# Design review: a nanobody against a Cytophagales RNA-binding protein

The starting design is a nanobody (VHH) that meets a largely helical surface of its target, an RNA-binding protein from Cytophagales, almost entirely through CDR3. The target sequence may be just one domain of the protein. Every structure and outcome here comes from a prediction model, with no binding measurements behind it.

Target sequence: MSYSARNTKSIPMKDAFESFLKVYNLKSKFNETYLVAYWERIMGASIAKRTEKIYIKSGVLFIRLNSAPLSQELLLAKTKLIQLLNTEIGEQVINDVVFI

Starting nanobody: QVQLQESGGGLVQAGGSLRLSCAASGRDSSTNAMGWFRQAPGKEREFVAAIRWSDGSTKYVDSVKGRFTISRDNSKNTVYLEMNSLKPEDTAVYYCGAFLGKFLISTRAEDYDYWGQGTQVTVSS

In silico complex, binder last:
């Protein structure tokens, strides 16, 4: 069976990122309930219970914790946190983390 | 779901050694790490040592570095705290805690999800 392979598979970084955002926005089943569950799996029940607010907006994860020392520790490890959360979600959703 | 039981505490003279054990029955891959904490009368429960199940990486409070060694046996779902060169200030109830998060090994008691009943360690002069 032959298939048409004439199109170029190389996509500029900007276009690939924009295509991801469009698919995420149009077809994503992601919501705050799923985010809370992923957060709990990464951080454990005790830390999740002490999380006052958590949400994603435009690829940025916003977190409010009732512990400044914990917030500071997570900020210092932000790159690893992003990697683990995206791995747990199964797709590249989070690009940055902000503590509010 | 996970149940923790400490053992191995007792009375020992300063300079002596003890080995504590914590059996973590019902543990599965959701448990990232185990920690030892201690609580002296009138004090808050404080961090002593922790170990990650997957790779054996460890953390210690500065006051026990070089004297205490935490280890694990994955096949027995058990962690150990070997305490050497014991001092009277090491006297406390020692608690084993389970940390379920996958991200960091926490040194804060409030971040741990399950606890054992504790075992008394008394170091006399």
């Amino acid at each position: 069976m032959s298939y048409s392979a004439r199109n170029t598979k190389s996509i500029p970084m900007k276009d690939a990122f924009e295509s991801f955002l469009k698919v995420y926005n149009l077809k994503s089943k992601f919501n705050e309930t799923y985010l809370v569950a992923y957060w709990e799996r990464i951080m454990g029940a005790s830390i999740a219970k002490r999380t006052e607010k958590i949400y994603i907006k435009s690829g940025v994860l916003f977190i409010r914790l009732n512990s400044a020392p914990l917030s500071q520790e997570l900020l210092l490890a932000k790159t690893k946190l992003i990697q683990l959360l995206n791995t747990e979600i199964g797709e590249q959703v989070i690009n940055d983390v902000v503590f509010i | 779901q996970v149940q923790l039981q400490e053992s191995g505490g007792g009375l020992v003279q300063a300079g002596g050694s003890l080995r504590l054990s914590c059996a973590a029955s019902g543990r599965d891959s959701s448990t990232n790490a185990m920690g030892w904490f201690r609580q002296a009368p009138g004090k808050e429960r404080e961090f002593v040592a922790a170990i990650r199940w997957s790779d054996g990486s460890t953390k210690y409070v500065d006051s026990v570095k070089g004297r205490f060694t935490i280890s694990r046996d994955n096949s027995k779902n058990t962690v150990y705290l070997e305490m050497n060169s014991l001092k009277p200030e090491d006297t406390a109830v020692y608690y084993c805690g389970a940390f379920l998060g996958k991200f960091l090994i926490s040194t804060r008691a409030e971040d741990y999800d399950y606890w054992g009943q504790g075992t008394q360690v008394t170091v006399s002069s």

Residues are numbered sequentially along each chain, not by an antibody scheme. The binder's F103 lies among target residues M43, L74, A77, K80, L81 and L84. Its K102, R108 and D111 form salt bridges with the target's E88, E73 and R50, respectively, and its D113 hydrogen-bonds to target A45 and S46. Each variant is compared with its parent, the best design up to that point, and all mutations are in the binder.

## 1. R52->F and F99->Y

This variant underperforms the parent in silico. In the parent, R52 of CDR2 sits near the like-charged target K80, and F99 of CDR3 rests against target I47. The model cannot place the variant reliably, so any benefit of removing the charge, or cost of adding a hydroxyl beside I47, stays hidden.

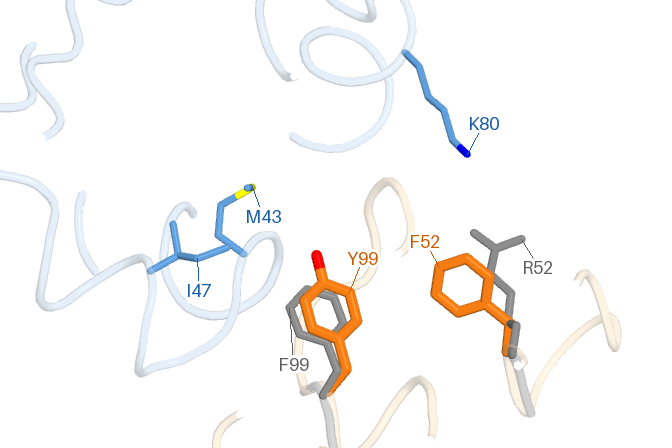
F99->Y and R52->F with target M43, I47 and K80; in close-ups, old side chains are gray, new ones orange and target residues blue. These views use one predicted model apiece and draw its polar contacts as dashes; only those that persist from model to model count as bonds in the text.

## 2. G101->S and S106->T

Predicted affinity falls with these CDR3 mutations. The parent's G101 only grazes target residues R41 through G44, and S106 has no consistent partner. The variant's placement is uncertain, and such sparse contacts do not explain the loss.

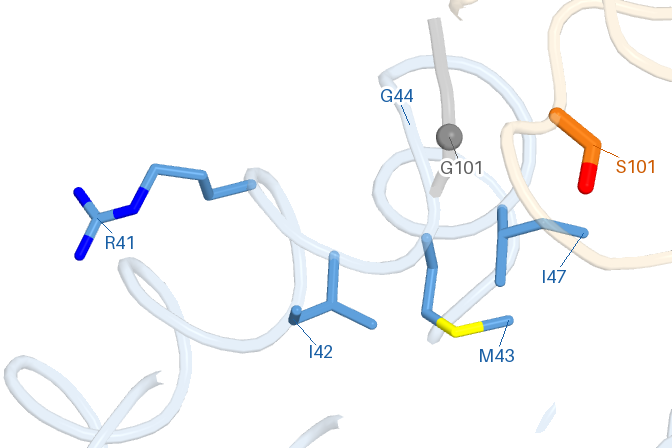
G101->S with target R41, I42, M43, G44 and I47.

## 3. K102->T and D113->M

The modelled interaction gets much weaker, and no dependable pose emerges. Threonine cannot reproduce K102's salt bridge to target E88, and methionine lacks the carboxylate that suits D113 to hydrogen bonding at target A45 and S46. Either loss could be responsible.

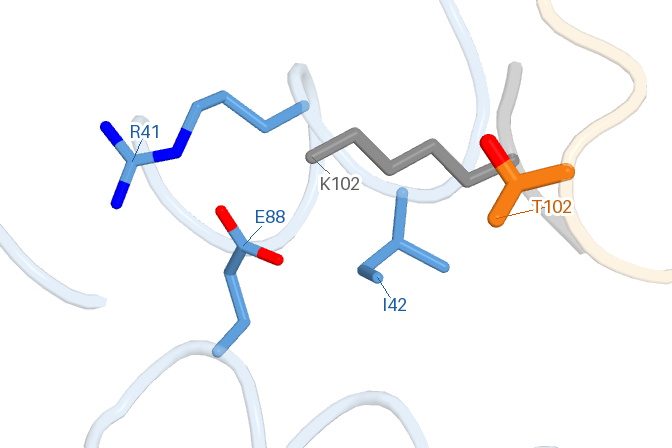
K102->T with target R41, I42 and E88, the variant laid onto the parent's pose.

## 4. W53->R and S106->T

By the model, this variant is less likely to bind. Neither W53 in CDR2 nor S106 touches the target consistently in the parent, and the new complex is poorly defined, so the contacts offer no explanation.

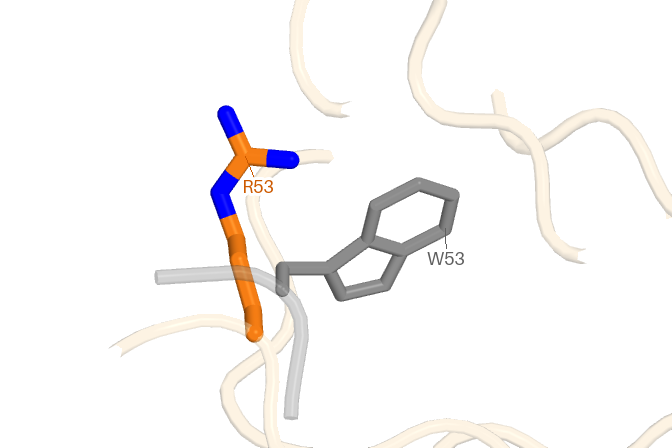
W53->R, with no target residue near enough to be drawn.

## 5. F103->Y and D111->E

Predicted affinity drops sharply, leaving no trustworthy pose. Tyrosine may bring an unwelcome hydroxyl into the mostly nonpolar patch formed by target M43, L74, A77, L81 and L84. Glutamate keeps D111's charge, but its extra length could disturb the pairing with target R50. The two effects cannot be separated.

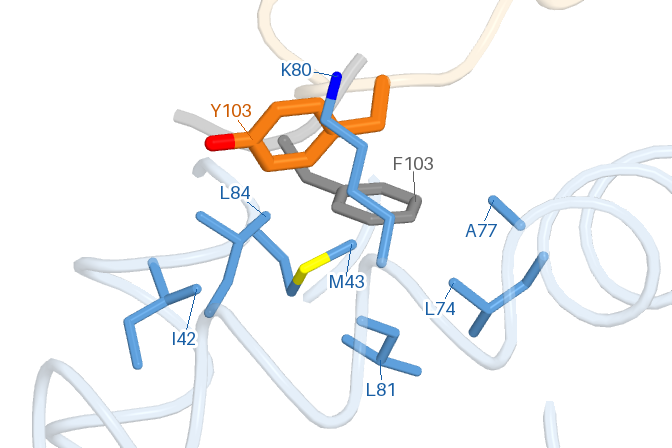
F103->Y with target I42, M43, L74, A77, K80, L81 and L84.

## 6. F103->L and D111->F

This pair also underperforms in silico, without a settled placement. Leucine remains hydrophobic but may fill the patch less completely than F103's ring, while phenylalanine at 111 cannot form a salt bridge with target R50.

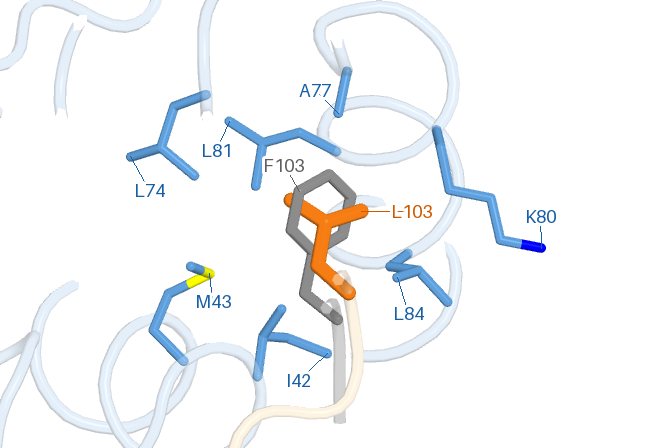
F103->L with target I42, M43, L74, A77, K80, L81 and L84.

## 7. L104->I and D111->Y

The modelled interaction weakens, and the binder shifts. I104 leans on target E73 as leucine did. Y111 lies against target R50 and L70 and hydrogen-bonds to S46, S67 and the L70 backbone, but the salt bridge to R50 is gone. The binder's K102 also loses its bridge to target E88. The new contacts apparently do not repay these losses, and the parent remains the starting design.

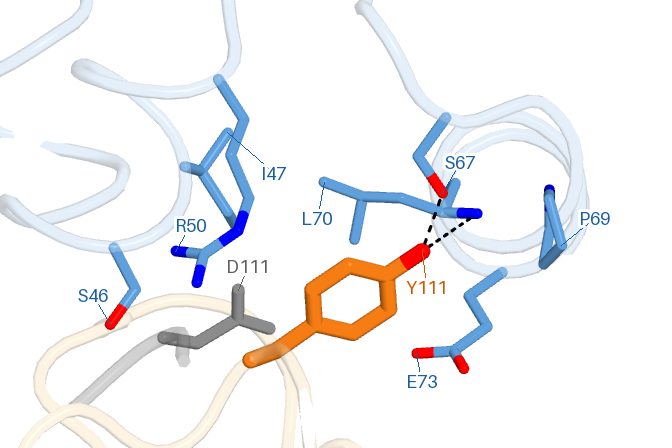
D111->Y with target S46, I47, R50, S67, P69, L70 and E73.

## 8. L100->N and R108->S

Predicted affinity rises, and this variant becomes the parent. L100 only brushed target R41 and G44, whereas N100 hydrogen-bonds through its backbone to target A45 and S46. At 108, arginine's contact with target L70 and salt bridge to E73 give way to serine resting on P69.

The pose shifts too: binder F99 moves from target I47 to S46 and L70, and K102's backbone bond moves from target I42 to M43. Smaller side chains may let CDR3 settle into better backbone pairing, though neither mutation can be credited alone.

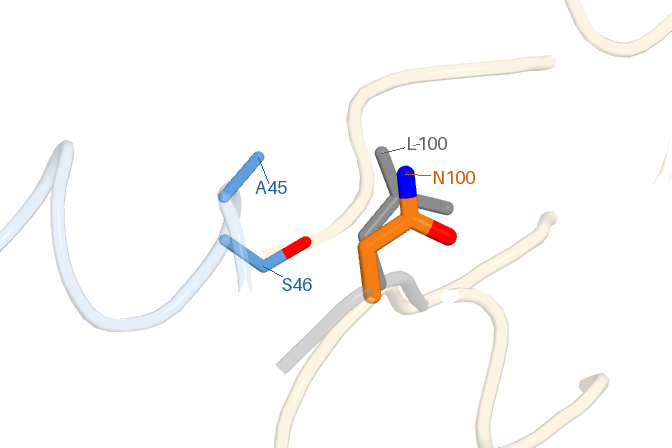
L100->N with target A45 and S46, the old binder laid onto the new pose.

## 9. G101->S and S106->T

On the new parent, this pair makes binding far less likely, by the model. Before mutation, G101 skims target M43, G44, S46 and I47, while S106 just reaches P69 and L70. Added bulk could crowd either spot, but the variant has no reliable pose to confirm it.

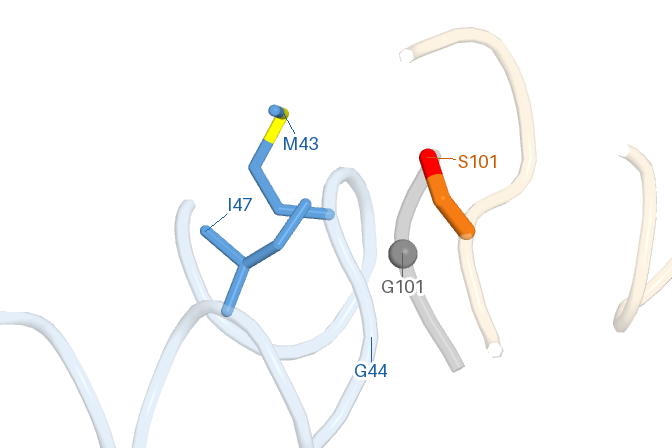
G101->S with target M43, G44 and I47.

## 10. G101->S

Alone, this mutation lowers predicted affinity, though less steeply than the pair, suggesting that S106->T added to that loss. Serine makes firmer contact with target I47 than glycine did, and binder K102 and L104 gain contacts with target I42 and M43, respectively. However, N100 loses its backbone bond to target A45, and K102 leaves L84. In this parent, the exchange seems unfavorable.

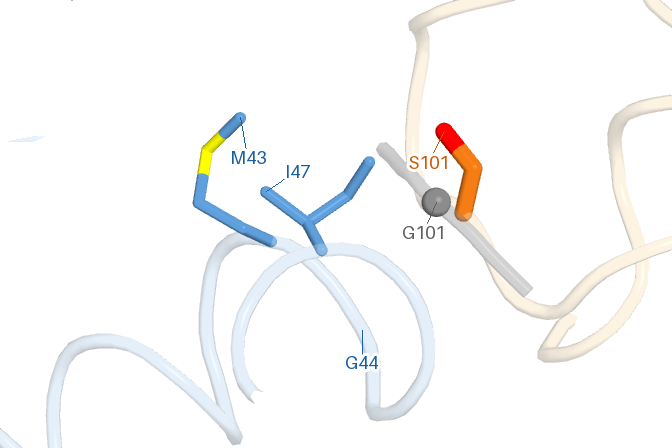
G101->S with target M43, G44 and I47.

## 11. K59->S and D113->Y

The variant underperforms badly in silico and adopts a different pose. In the parent, K59 of CDR2 pairs with target E73, while D113 bridges to target K49 and R50 and hydrogen-bonds to S46. S59 finds no lasting partner, and Y113 merely grazes target R41. These charge pairs probably helped orient the binder.

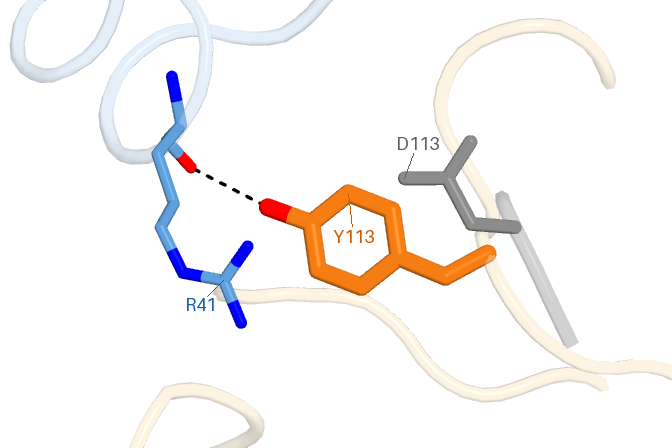
D113->Y with target R41, the old binder laid onto the new pose.

## 12. L104->H

This single mutation makes the modelled interaction far weaker, and the binder's position becomes uncertain. L104 nestles among target I47, E73 and L74. A rigid, polar imidazole is probably a poor replacement for leucine against the aliphatic side chains there.

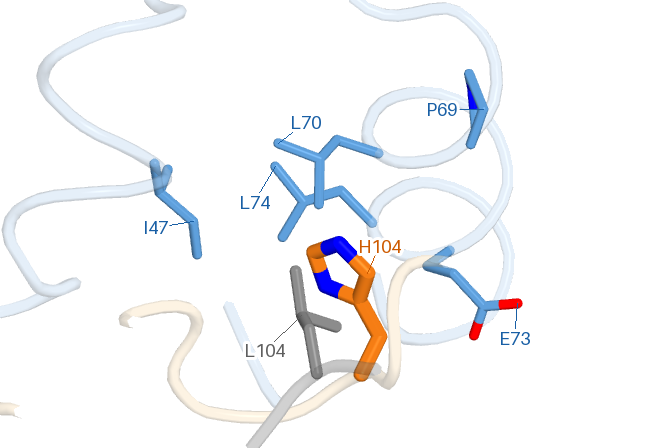
L104->H with target I47, P69, L70, E73 and L74, the variant laid onto the parent's pose.

## 13. S108->F and E110->D

Predicted affinity falls steeply, with no convincing placement. S108 sits directly against target P69, where a phenyl ring may not fit. E110 bonds to target R50 through its backbone, which aspartate could in principle still do. Crowding at 108 is therefore plausible but unproven.

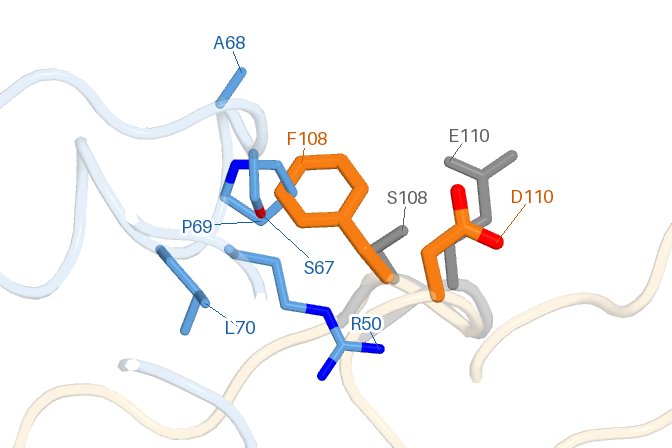
S108->F and E110->D with target R50, S67, A68, P69 and L70, the variant laid onto the parent's pose.

## 14. K59->T

The model finds this variant much less likely to bind and cannot settle on a pose. Threonine has neither the reach nor the charge for K59's salt bridge to target E73. With position 59 now changed alone, that pairing looks important, consistent with the earlier serine variant.

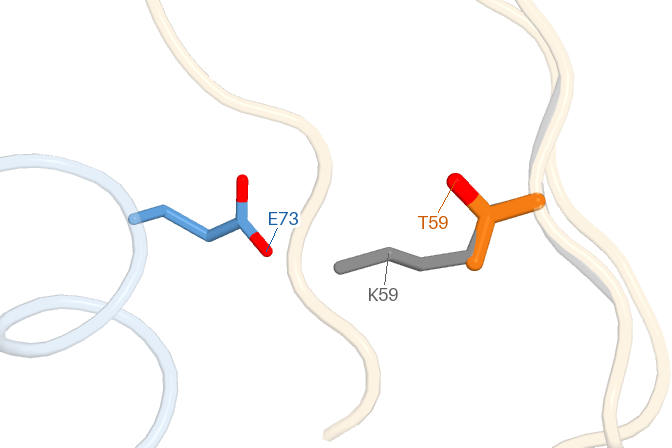
K59->T with target E73, the variant laid onto the parent's pose.

## 15. N100->R and G101->Q

The modelled interaction weakens greatly, and the pose is unresolved. In the parent, these residues run close along target M43 through I47, with N100's backbone bonded to A45 and S46. Long side chains may prevent that close approach.

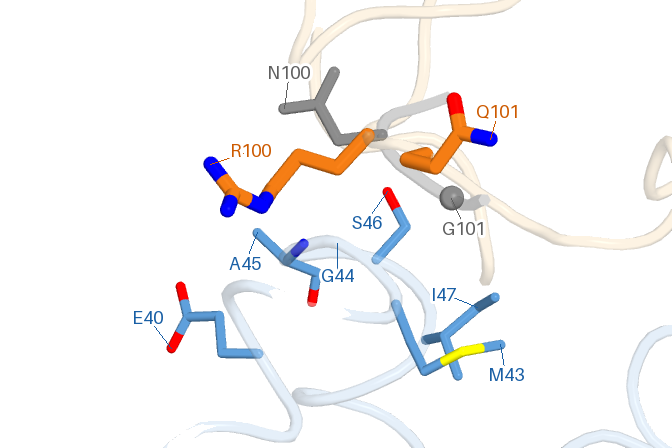
N100->R and G101->Q with target E40, M43, G44, A45, S46 and I47, the variant laid onto the parent's pose.

## 16. S108->G

This variant outperforms the parent in silico and replaces it. Glycine only brushes target P69, which binder E110 now contacts, while K102 loses touch with target L84. Removing the side chain may give the loop room or flexibility beside the proline, an idea that also fits the serine and phenylalanine variants.

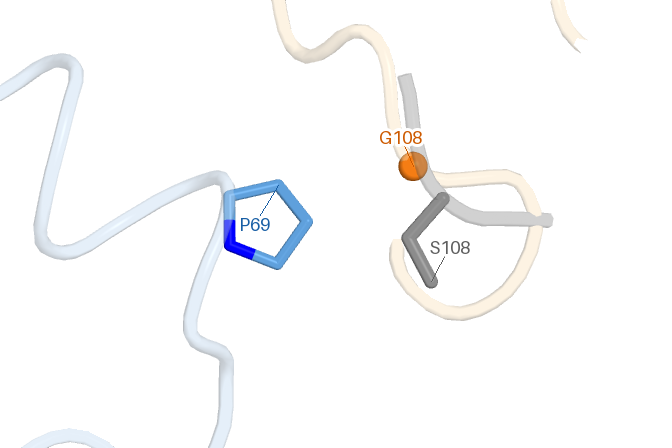
S108->G with target P69.

## 17. R52->N and G101->S

Predicted affinity rises, and both mutations are kept. S101 again meets target I47, and N100 again loses its backbone bond to A45. This time binder L104 gains contact with target L70, and D111 lies closer against R50.

Neither arginine nor asparagine at 52 makes a consistent contact, so the contacts do not explain its role. Since G101->S alone lowered predicted affinity earlier, the difference may come from R52->N, from glycine at 108, or from the combination.

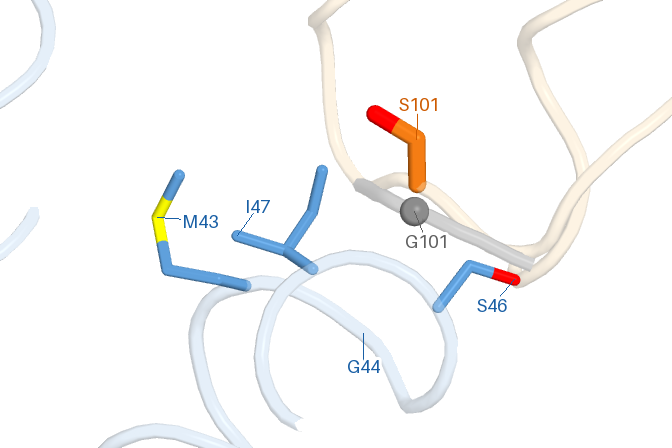
G101->S with target M43, G44, S46 and I47.

## The resulting design

Variant 17 is the best overall, carrying R52->N, L100->N, G101->S and R108->G. It far outperforms the starting design in silico, and its interface is predicted with confidence.

Final nanobody: QVQLQESGGGLVQAGGSLRLSCAASGRDSSTNAMGWFRQAPGKEREFVAAINWSDGSTKYVDSVKGRFTISRDNSKNTVYLEMNSLKPEDTAVYYCGAFNSKFLISTGAEDYDYWGQGTQVTVSS

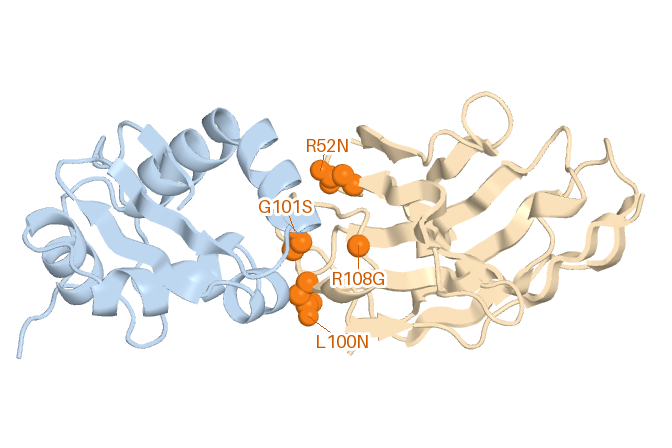
The final complex, with the target pale blue, the binder pale orange and side chains that differ from the start as orange spheres.

## What this target wants from a binder

The predictions favor a hydrophobic center on CDR3: F103 against target M43, A77, K80, L81 and L84, and L104 against M43, I47, L70, E73 and L74. Beside it, binder F99 covers target S46 and L70, and the backbones of N100 and K102 pair with target S46 and M43.

Complementary charges surround this center. The model favors lysine at binder position 59 for target E73, and aspartates at 111 for target R50 and at 113 for K49 and R50, although the aspartates were never changed alone. Binder D55 also pairs with target K80 in the final design, but was never varied.

Where CDR3 runs close to the target, the predictions favor compact residues: asparagine at 100, glycine at 108, and glycine or serine at 101, depending on the other mutations present. They most clearly disfavor histidine at 104 and removing the charge at 59. Paired mutations also caution against replacing F103, adding threonine at 106, or putting bulky side chains at 100, 101 or 108.